Interviewer: The target is a UspA domain-containing protein from Desulfobacterales.

Target sequence: MKQISKIMVALGFTDYAQGTFDYAVTLAESLDAELFIASIINSKDVDAVGAISSLGYEVDGEHYIRGIKEERKKLLQGILDQSPCTRCNIPVVFRTGHPIEELLKLTIEENADLIIMGVKGRTDLKNILMGSVAEKMFRKSPVPILSYRDKESSRRLQKRIAS

Starting binder sequence: DDDDDDDDDDDRRRRRRRGGGSGTREWFRRTLRRIQKMLPQLRQMIRDNRNSKNPSEADREKINRLLRKIVKLIRRFRDEYERLQ

The two are predicted to dock like this:
Amino acid sequence: MKQISKIMVALGFTDYAQGTFDYAVTLAESLDAELFIASIINSKDVDAVGAISSLGYEVDGEHYIRGIKEERKKLLQGILDQSPCTRCNIPVVFRTGHPIEELLKLTIEENADLIIMGVKGRTDLKNILMGSVAEKMFRKSPVPILSYRDKESSRRLQKRIAS
Amino acid sequence: DDDDDDDDDDDRRRRRRRGGGSGTREWFRRTLRRIQKMLPQLRQMIRDNRNSKNPSEADREKINRLLRKIVKLIRRFRDEYERLQ
Repeated sequence: MKQISKIMVALGFTDYAQGTFDYAVTLAESLDAELFIASIINSKDVDAVGAISSLGYEVDGEHYIRGIKEERKKLLQGILDQSPCTRCNIPVVFRTGHPIEELLKLTIEENADLIIMGVKGRTDLKNILMGSVAEKMFRKSPVPILSYRDKESSRRLQKRIAS
Repeated sequence: DDDDDDDDDDDRRRRRRRGGGSGTREWFRRTLRRIQKMLPQLRQMIRDNRNSKNPSEADREKINRLLRKIVKLIRRFRDEYERLQ
């Protein structure tokens, strides 16, 4: 069995981000593995900004990307401040592109052995068991994927099973 | 916030809409109208920020939040249009 030495945690910076990250830190420490954070800015959002710009409004994709990065860095600092990991600087990698393609590229480029992600993204419906990005990653990933479920999602699924 | 109904309305609800084409056309029209109302607000906020002697981070944050809302609406419009093609 291949040793898990490097873990990528994919964060969408939703309500699940703190729990997903904390779980990733706990696992990385237990396995003595490296950990890095991946944050993907969807290129379709950037394309939408291009449409706004083409109508004569004074915005552009570079400004949009910078604003998203700044917001996510602030959210990440809050996550790190509350994290059980006290020892190290955990690298953050930002990419702009198709979420699945960019995560898969990073997996290969960084030699990640495990991917940790939440089951749902920011725009997923509350009744969906698994978001579209998570589902596709499970089908396409060349390495194992661990999907984090928070306590509320777990309780909802337990109720459905017991009924 | 104003995107809760859209998050709960997926392909399943669209399949159950009475009058199919009429309801879909109304959704497109309503979404476009929302975008059209928000774009002049964005333009004015950007111009006010540029003309300010003391531009604040709070004002830039408001601009960025409005832009993200508009982007989300445009994405939903485009995704639904492509689904129907």

Designer: All structures and binding changes here are computed predictions, with nothing measured.

Interviewer: Suppose p.Leu67Phe goes into the binder. What is predicted to happen to binding?

Designer: It decreases sharply. Leu67, in the binder's third helix, packs against the target's Val59 and Tyr64. With phenylalanine, no reliable bound arrangement emerges. The rigid ring may fit poorly into a space that suits leucine.

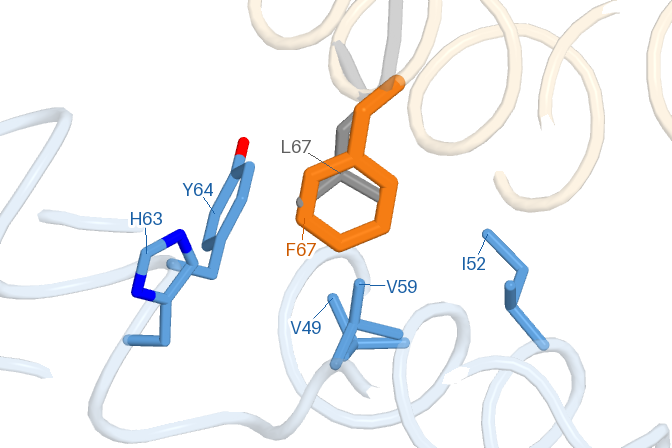
The p.Leu67Phe site near target Val59 and Tyr64, with the old side chain gray, the new one orange and target residues blue. These views use one predicted model apiece and draw its polar contacts as dashes; the discussion ignores those that don't recur across predictions.

Interviewer: True or false: compared with the running best, p.Leu39Pro changes predicted binding very little.

Designer: False; it deteriorates greatly. Leu39, in the second helix, rests on the target's Ile52 and Tyr57, while the variant has no dependable placement. Proline removes much of that hydrophobic surface and probably disturbs the helix too.

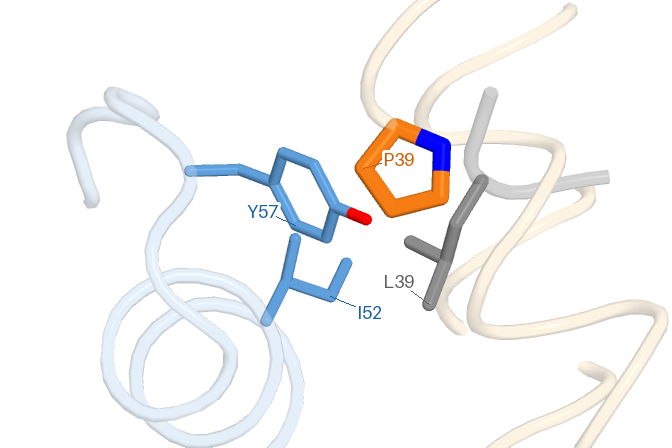
The p.Leu39Pro substitution with target Ile52 and Tyr57.

Interviewer: True or false: p.Arg75Trp makes the modelled binder weaker.

Designer: True, much weaker. Arg75, in the third helix, lies against the target's Lys44 and Asp45 and forms a salt bridge with the latter. Tryptophan is bulky and cannot supply that charge pairing, which may be why the complex becomes uncertain.

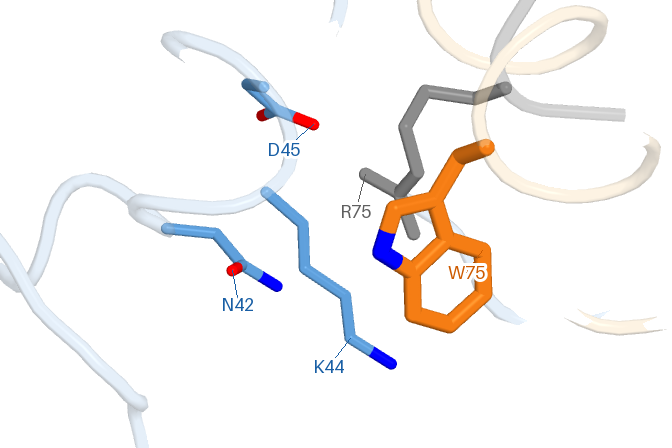
The p.Arg75Trp substitution beside target Asn42, Lys44 and Asp45.

Interviewer: Is the p.Leu67Asn variant expected to bind more strongly or more weakly than the running best?

Designer: Far more weakly. No convincing complex replaces leucine's packing on target Val59 and Tyr64. A polar amide is a poor partner for that greasy surface. Given the phenylalanine result, this position seems to need both the right shape and hydrophobicity.

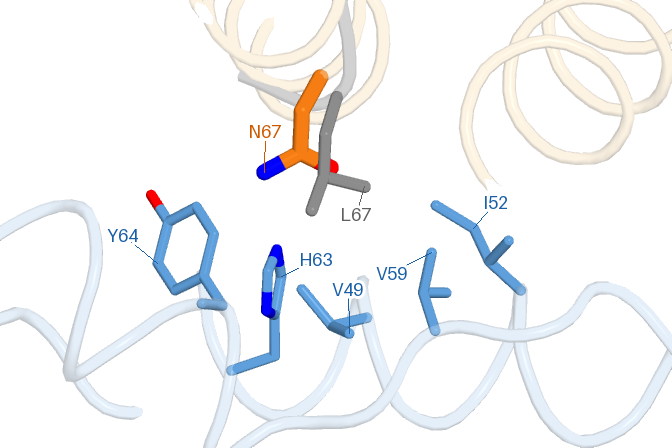
The p.Leu67Asn variant laid onto the earlier pose, near target Val59 and Tyr64.

Interviewer: Is predicted binding preserved in the p.Ile74Val variant?

Designer: Preserved and improved. Either residue at this third-helix position packs on the target's Ala48 and Ile52, but the binder shifts, and its Val71 leaves target Ala48. Being one carbon smaller, valine may let the helix settle more comfortably. This variant becomes the running best.

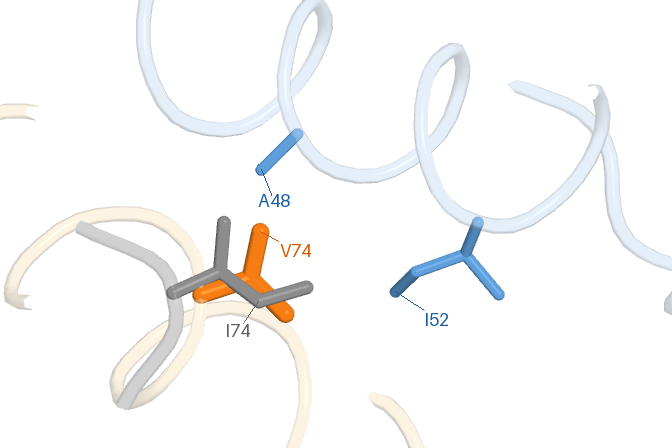
The p.Ile74Val substitution against target Ala48 and Ile52.

Interviewer: Classify the predicted effect of p.Asp7Thr on binding as increased, decreased or unchanged.

Designer: Decreased. This position in the binder's first helix has no consistent target contact as aspartate or threonine. The pose moves, but the contacts don't explain the loss.

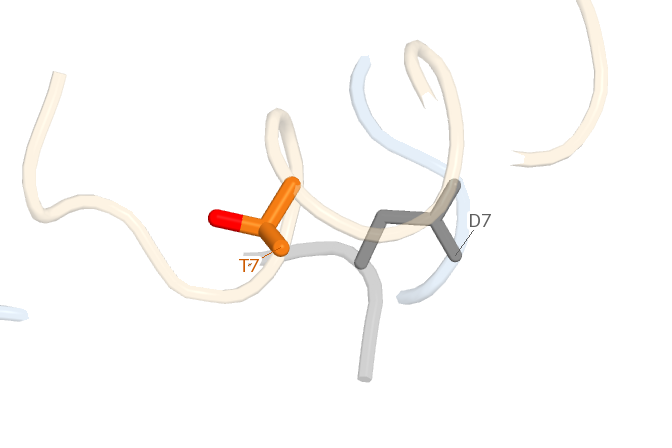
The p.Asp7Thr site, with the old binder laid onto the new pose and no target residue close enough to draw.

Interviewer: I'm planning to introduce p.Arg78Glu. What happens to modelled binding?

Designer: It falls steeply. Arg78, in the third helix, hydrogen-bonds to the backbone of target Asp47. Glutamate holds no lasting contact, and as the binder shifts, its Val74 loses target Ile52. Placing a negative charge near that aspartate probably adds repulsion to the loss of the hydrogen bond.

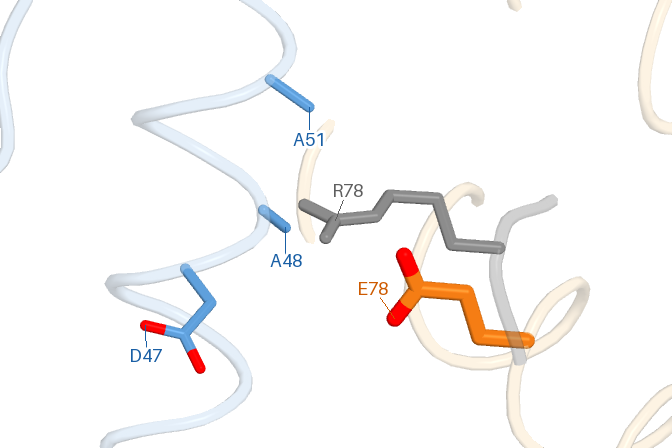
The p.Arg78Glu substitution near target Asp47, Ala48 and Ala51.

Interviewer: True or false: p.Leu42Trp leaves predicted binding close to that of the running best.

Designer: False; binding improves. Leu42, in the second helix, only grazes the target's Val59, whereas tryptophan packs against both Tyr57 and Val59. Its broad ring seems to cover a hydrophobic stretch of loop that leucine hardly reaches. In the adjusted pose, binder Val71 gains target Val49, while binder Ile70 loses target Ile52. The running best now carries p.Leu42Trp + p.Ile74Val.

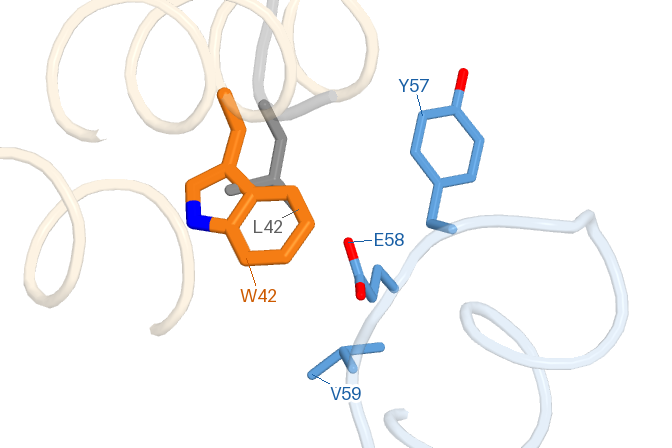
The p.Leu42Trp substitution with target Tyr57, Glu58 and Val59.

Interviewer: True or false: p.Arg78Trp weakens predicted binding.

Designer: True, it becomes weaker. Tryptophan keeps arginine's packing on target Asp47 and adds Ala51, but the backbone hydrogen bond disappears. The pose shifts, bringing binder Ile70 back onto target Ile52 and taking binder Asp9 off target Gly131. Extra packing apparently cannot replace arginine's hydrogen bond and charge beside an acidic residue.

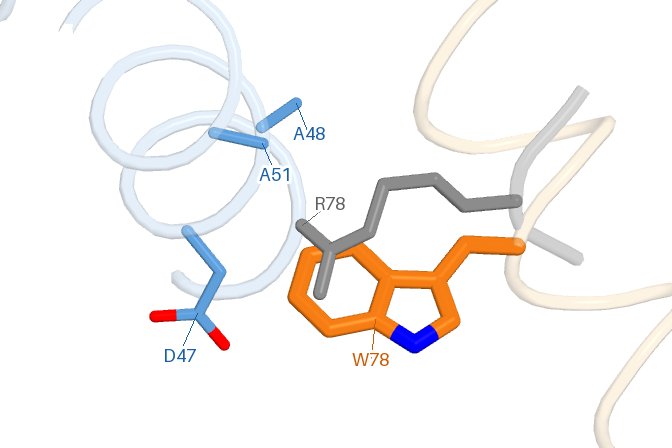
The p.Arg78Trp substitution near target Asp47, Ala48 and Ala51.

Interviewer: Is p.Arg13Leu a stronger or weaker binder than the running best in the predictions?

Designer: Neither, about on par. Arg13, in the first helix, just brushes target Ile128, and leucine makes no stable contact. Binder Asp9 also slips off target Gly131, so neither contact seems to contribute much. The running best keeps Arg13.

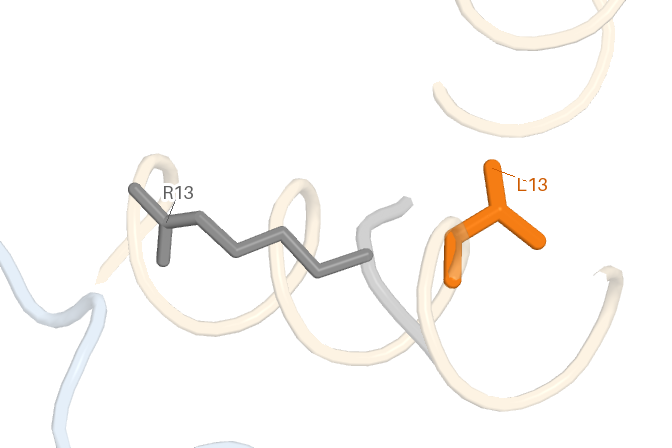
The p.Arg13Leu site, with the old binder laid onto the new pose and no target residue near enough to show.

Interviewer: Is binding expected to be preserved with p.Arg50His?

Designer: No, it's reduced. Arg50, in the second helix, forms a salt bridge with the target's Glu58. Histidine, shorter and mostly uncharged, makes no regular contact. As the binder moves, its Trp42 and Leu67 lose target Val59, and its Asp9 loses target Gly131. The bridge may help hold the neighboring hydrophobic contacts in place.

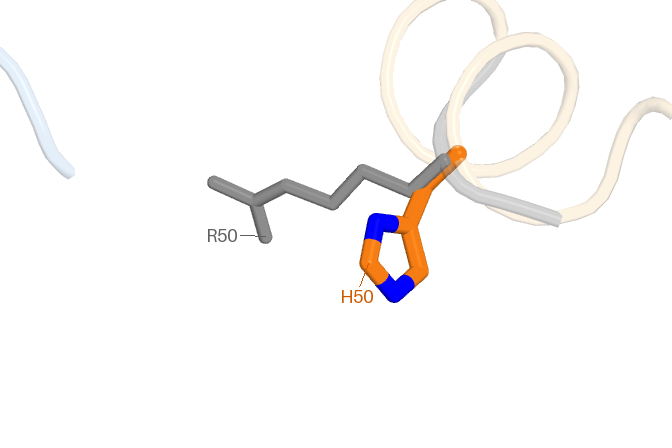
The p.Arg50His site, with the old binder laid onto the new pose and no target residue within drawing range.

Interviewer: Does p.Leu39Phe increase, decrease or leave unchanged the computed binding?

Designer: It decreases it greatly. In the running best, Leu39 packs on target Tyr57; with phenylalanine, the binder has no trustworthy placement. Phenylalanine is hydrophobic and tolerates helices, so its size or shape is the likely problem.

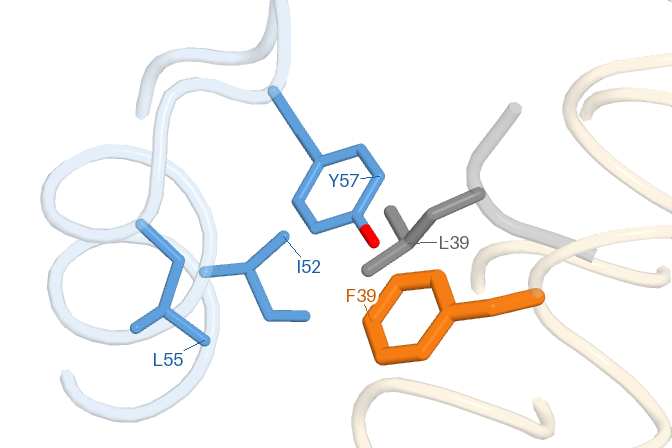
The p.Leu39Phe substitution among target Ile52, Leu55 and Tyr57.

Interviewer: What happens to predicted binding if I introduce p.Asp6Ala?

Designer: It stays put. Neither side chain at this first-helix position engages the target consistently. The pose shifts, but this charge appears dispensable. The substitution isn't carried forward.

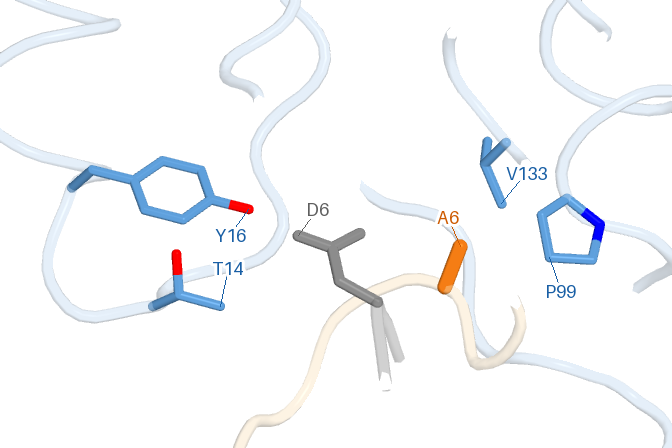
The p.Asp6Ala substitution with target Thr14, Tyr16, Pro99 and Val133.

Interviewer: True or false: compared with the running best, p.Asp8Asn changes modelled binding very little.

Designer: True. Asp8, also in the first helix, has only a glancing contact with target Asn42, which the uncharged replacement doesn't keep. The shifted pose also separates binder Asp9 from target Gly131 and binder Leu67 from target Val59, at no evident cost. The running best stands.

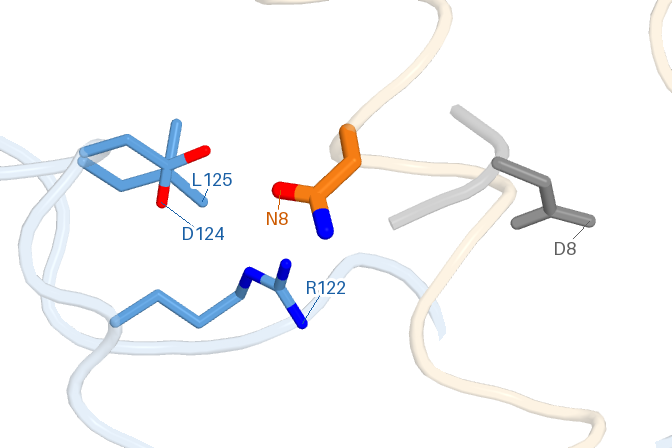
The p.Asp8Asn site near target Arg122, Asp124 and Leu125, with the old binder laid onto the new pose.

Interviewer: True or false: p.Arg75Lys is predicted to make a weaker binder.

Designer: True, and by a wide margin. Lysine still packs on target Lys44 but loses both the packing and the salt bridge with Asp45. The binder shifts, and its Asp9 leaves target Gly131. Positive charge alone is apparently not enough: arginine's longer reach and flat, branched tip probably suit that carboxylate.

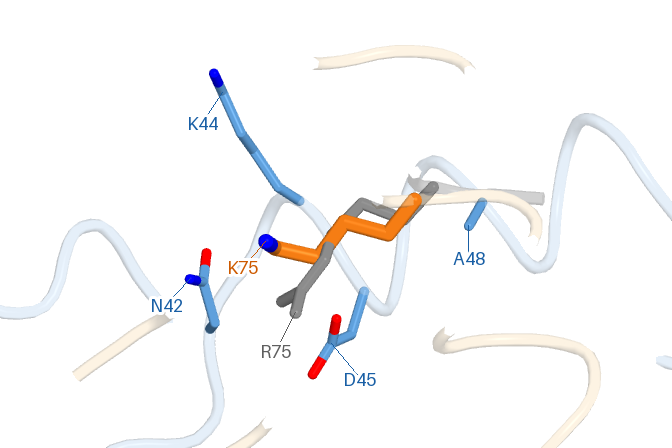
The p.Arg75Lys substitution with target Asn42, Lys44, Asp45 and Ala48.

Interviewer: Is the p.Arg75Gln variant modelled as stronger or weaker than the running best?

Designer: Much weaker. Glutamine likewise keeps target Lys44 and loses Asp45. In the altered pose, binder Arg68 picks up target Tyr64, while binder Asp9 loses target Gly131. A shorter, neutral amide cannot form a salt bridge, which again points to the Asp45 pairing as important.

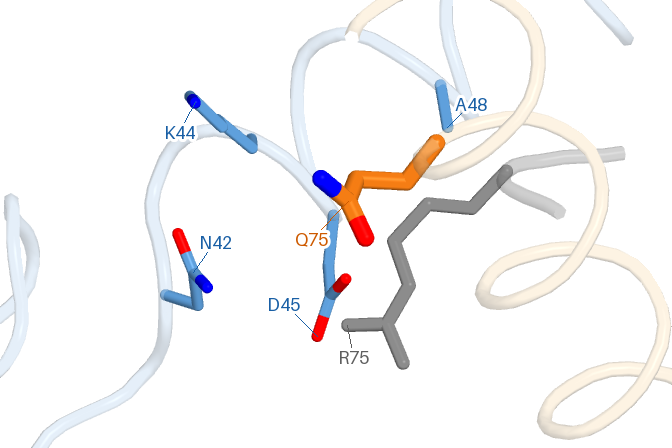
The p.Arg75Gln substitution with target Asn42, Lys44, Asp45 and Ala48.

Interviewer: Is predicted binding preserved in the p.Asp3Glu variant?

Designer: Yes, essentially preserved. Asp3, in the loop that begins the binder, has no persistent contact, and the longer glutamate merely skims target Gly12 and Thr14. The shift puts binder Arg14 near the like-charged target Arg122, and takes binder Asp9 off target Gly131 and binder Trp42 off target Val59. These changes have little net effect, and the running best keeps Asp3.

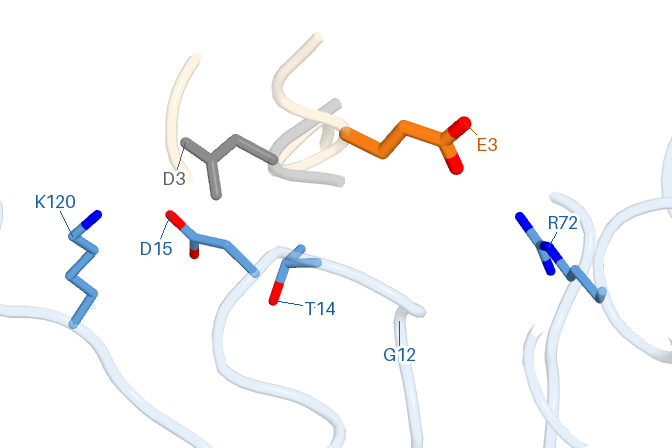
The p.Asp3Glu substitution near target Gly12, Thr14 and Asp15.

Interviewer: Classify the predicted effect of p.Val74Ile on binding as increased, decreased or unchanged.

Designer: Decreased. The restored isoleucine still packs on target Ala48 and Ile52, but the binder sits differently. Its Leu39 and Ile70 regain target Ile52, while its Leu67 loses target Val59 and its Val71 loses target Val49. Valine is thus favored with either leucine or tryptophan at binder position 42, perhaps because the smaller side chain seats the helix better.

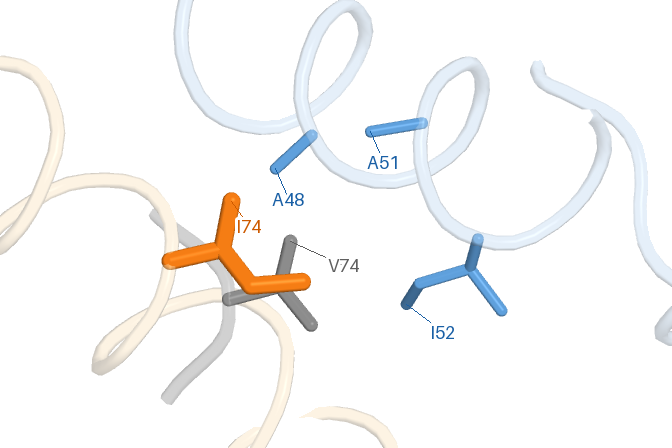
The p.Val74Ile substitution against target Ala48, Ala51 and Ile52.

Interviewer: Which design is best overall?

Designer: The one carrying p.Leu42Trp + p.Ile74Val. It has a confidently modelled interface and is predicted to bind far better than the starting design.

Final binder sequence: DDDDDDDDDDDRRRRRRRGGGSGTREWFRRTLRRIQKMLPQWRQMIRDNRNSKNPSEADREKINRLLRKIVKLVRRFRDEYERLQ

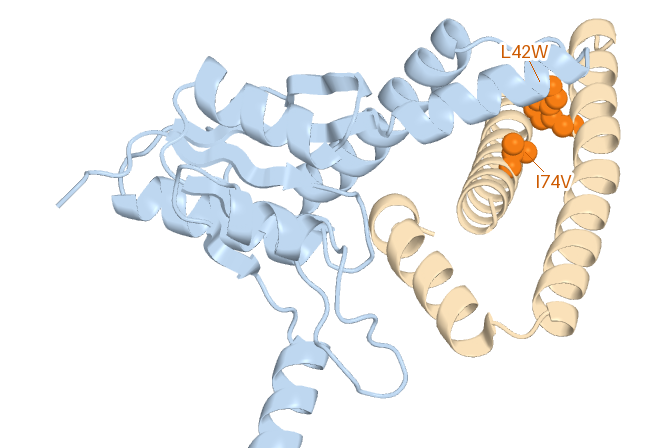
The whole final complex, with the target pale blue, the binder pale orange and the side chains that differ from the start as orange spheres.

Interviewer: What does this target want from a binder?

Designer: The predictions favor closely fitted hydrophobic side chains on the binder's second and third helices: Leu39 on target Tyr57, a large aromatic Trp42 across target Tyr57 and Val59, Leu67 on target Val59 and Tyr64, and a compact Val74 on target Ala48 and Ile52.

Around that patch, they favor arginines: binder Arg75 paired with target Asp45, Arg78 bonded to the backbone of target Asp47, and Arg50 paired with target Glu58. Binder Val71 adds packing, and further salt bridges join binder Arg68 to target Glu71 and binder Glu57 and Glu61 to target Lys74, though no variant tests those positions.

The predictions disfavor phenylalanine at binder positions 39 and 67, proline at 39, asparagine at 67 and extra bulk at 74. They also disfavor every replacement tried for arginines 50, 75 and 78, even lysine at 75. The binder's N-terminal stretch is mostly tolerant, apart from p.Asp7Thr, but none of the substitutions there brings a predicted gain.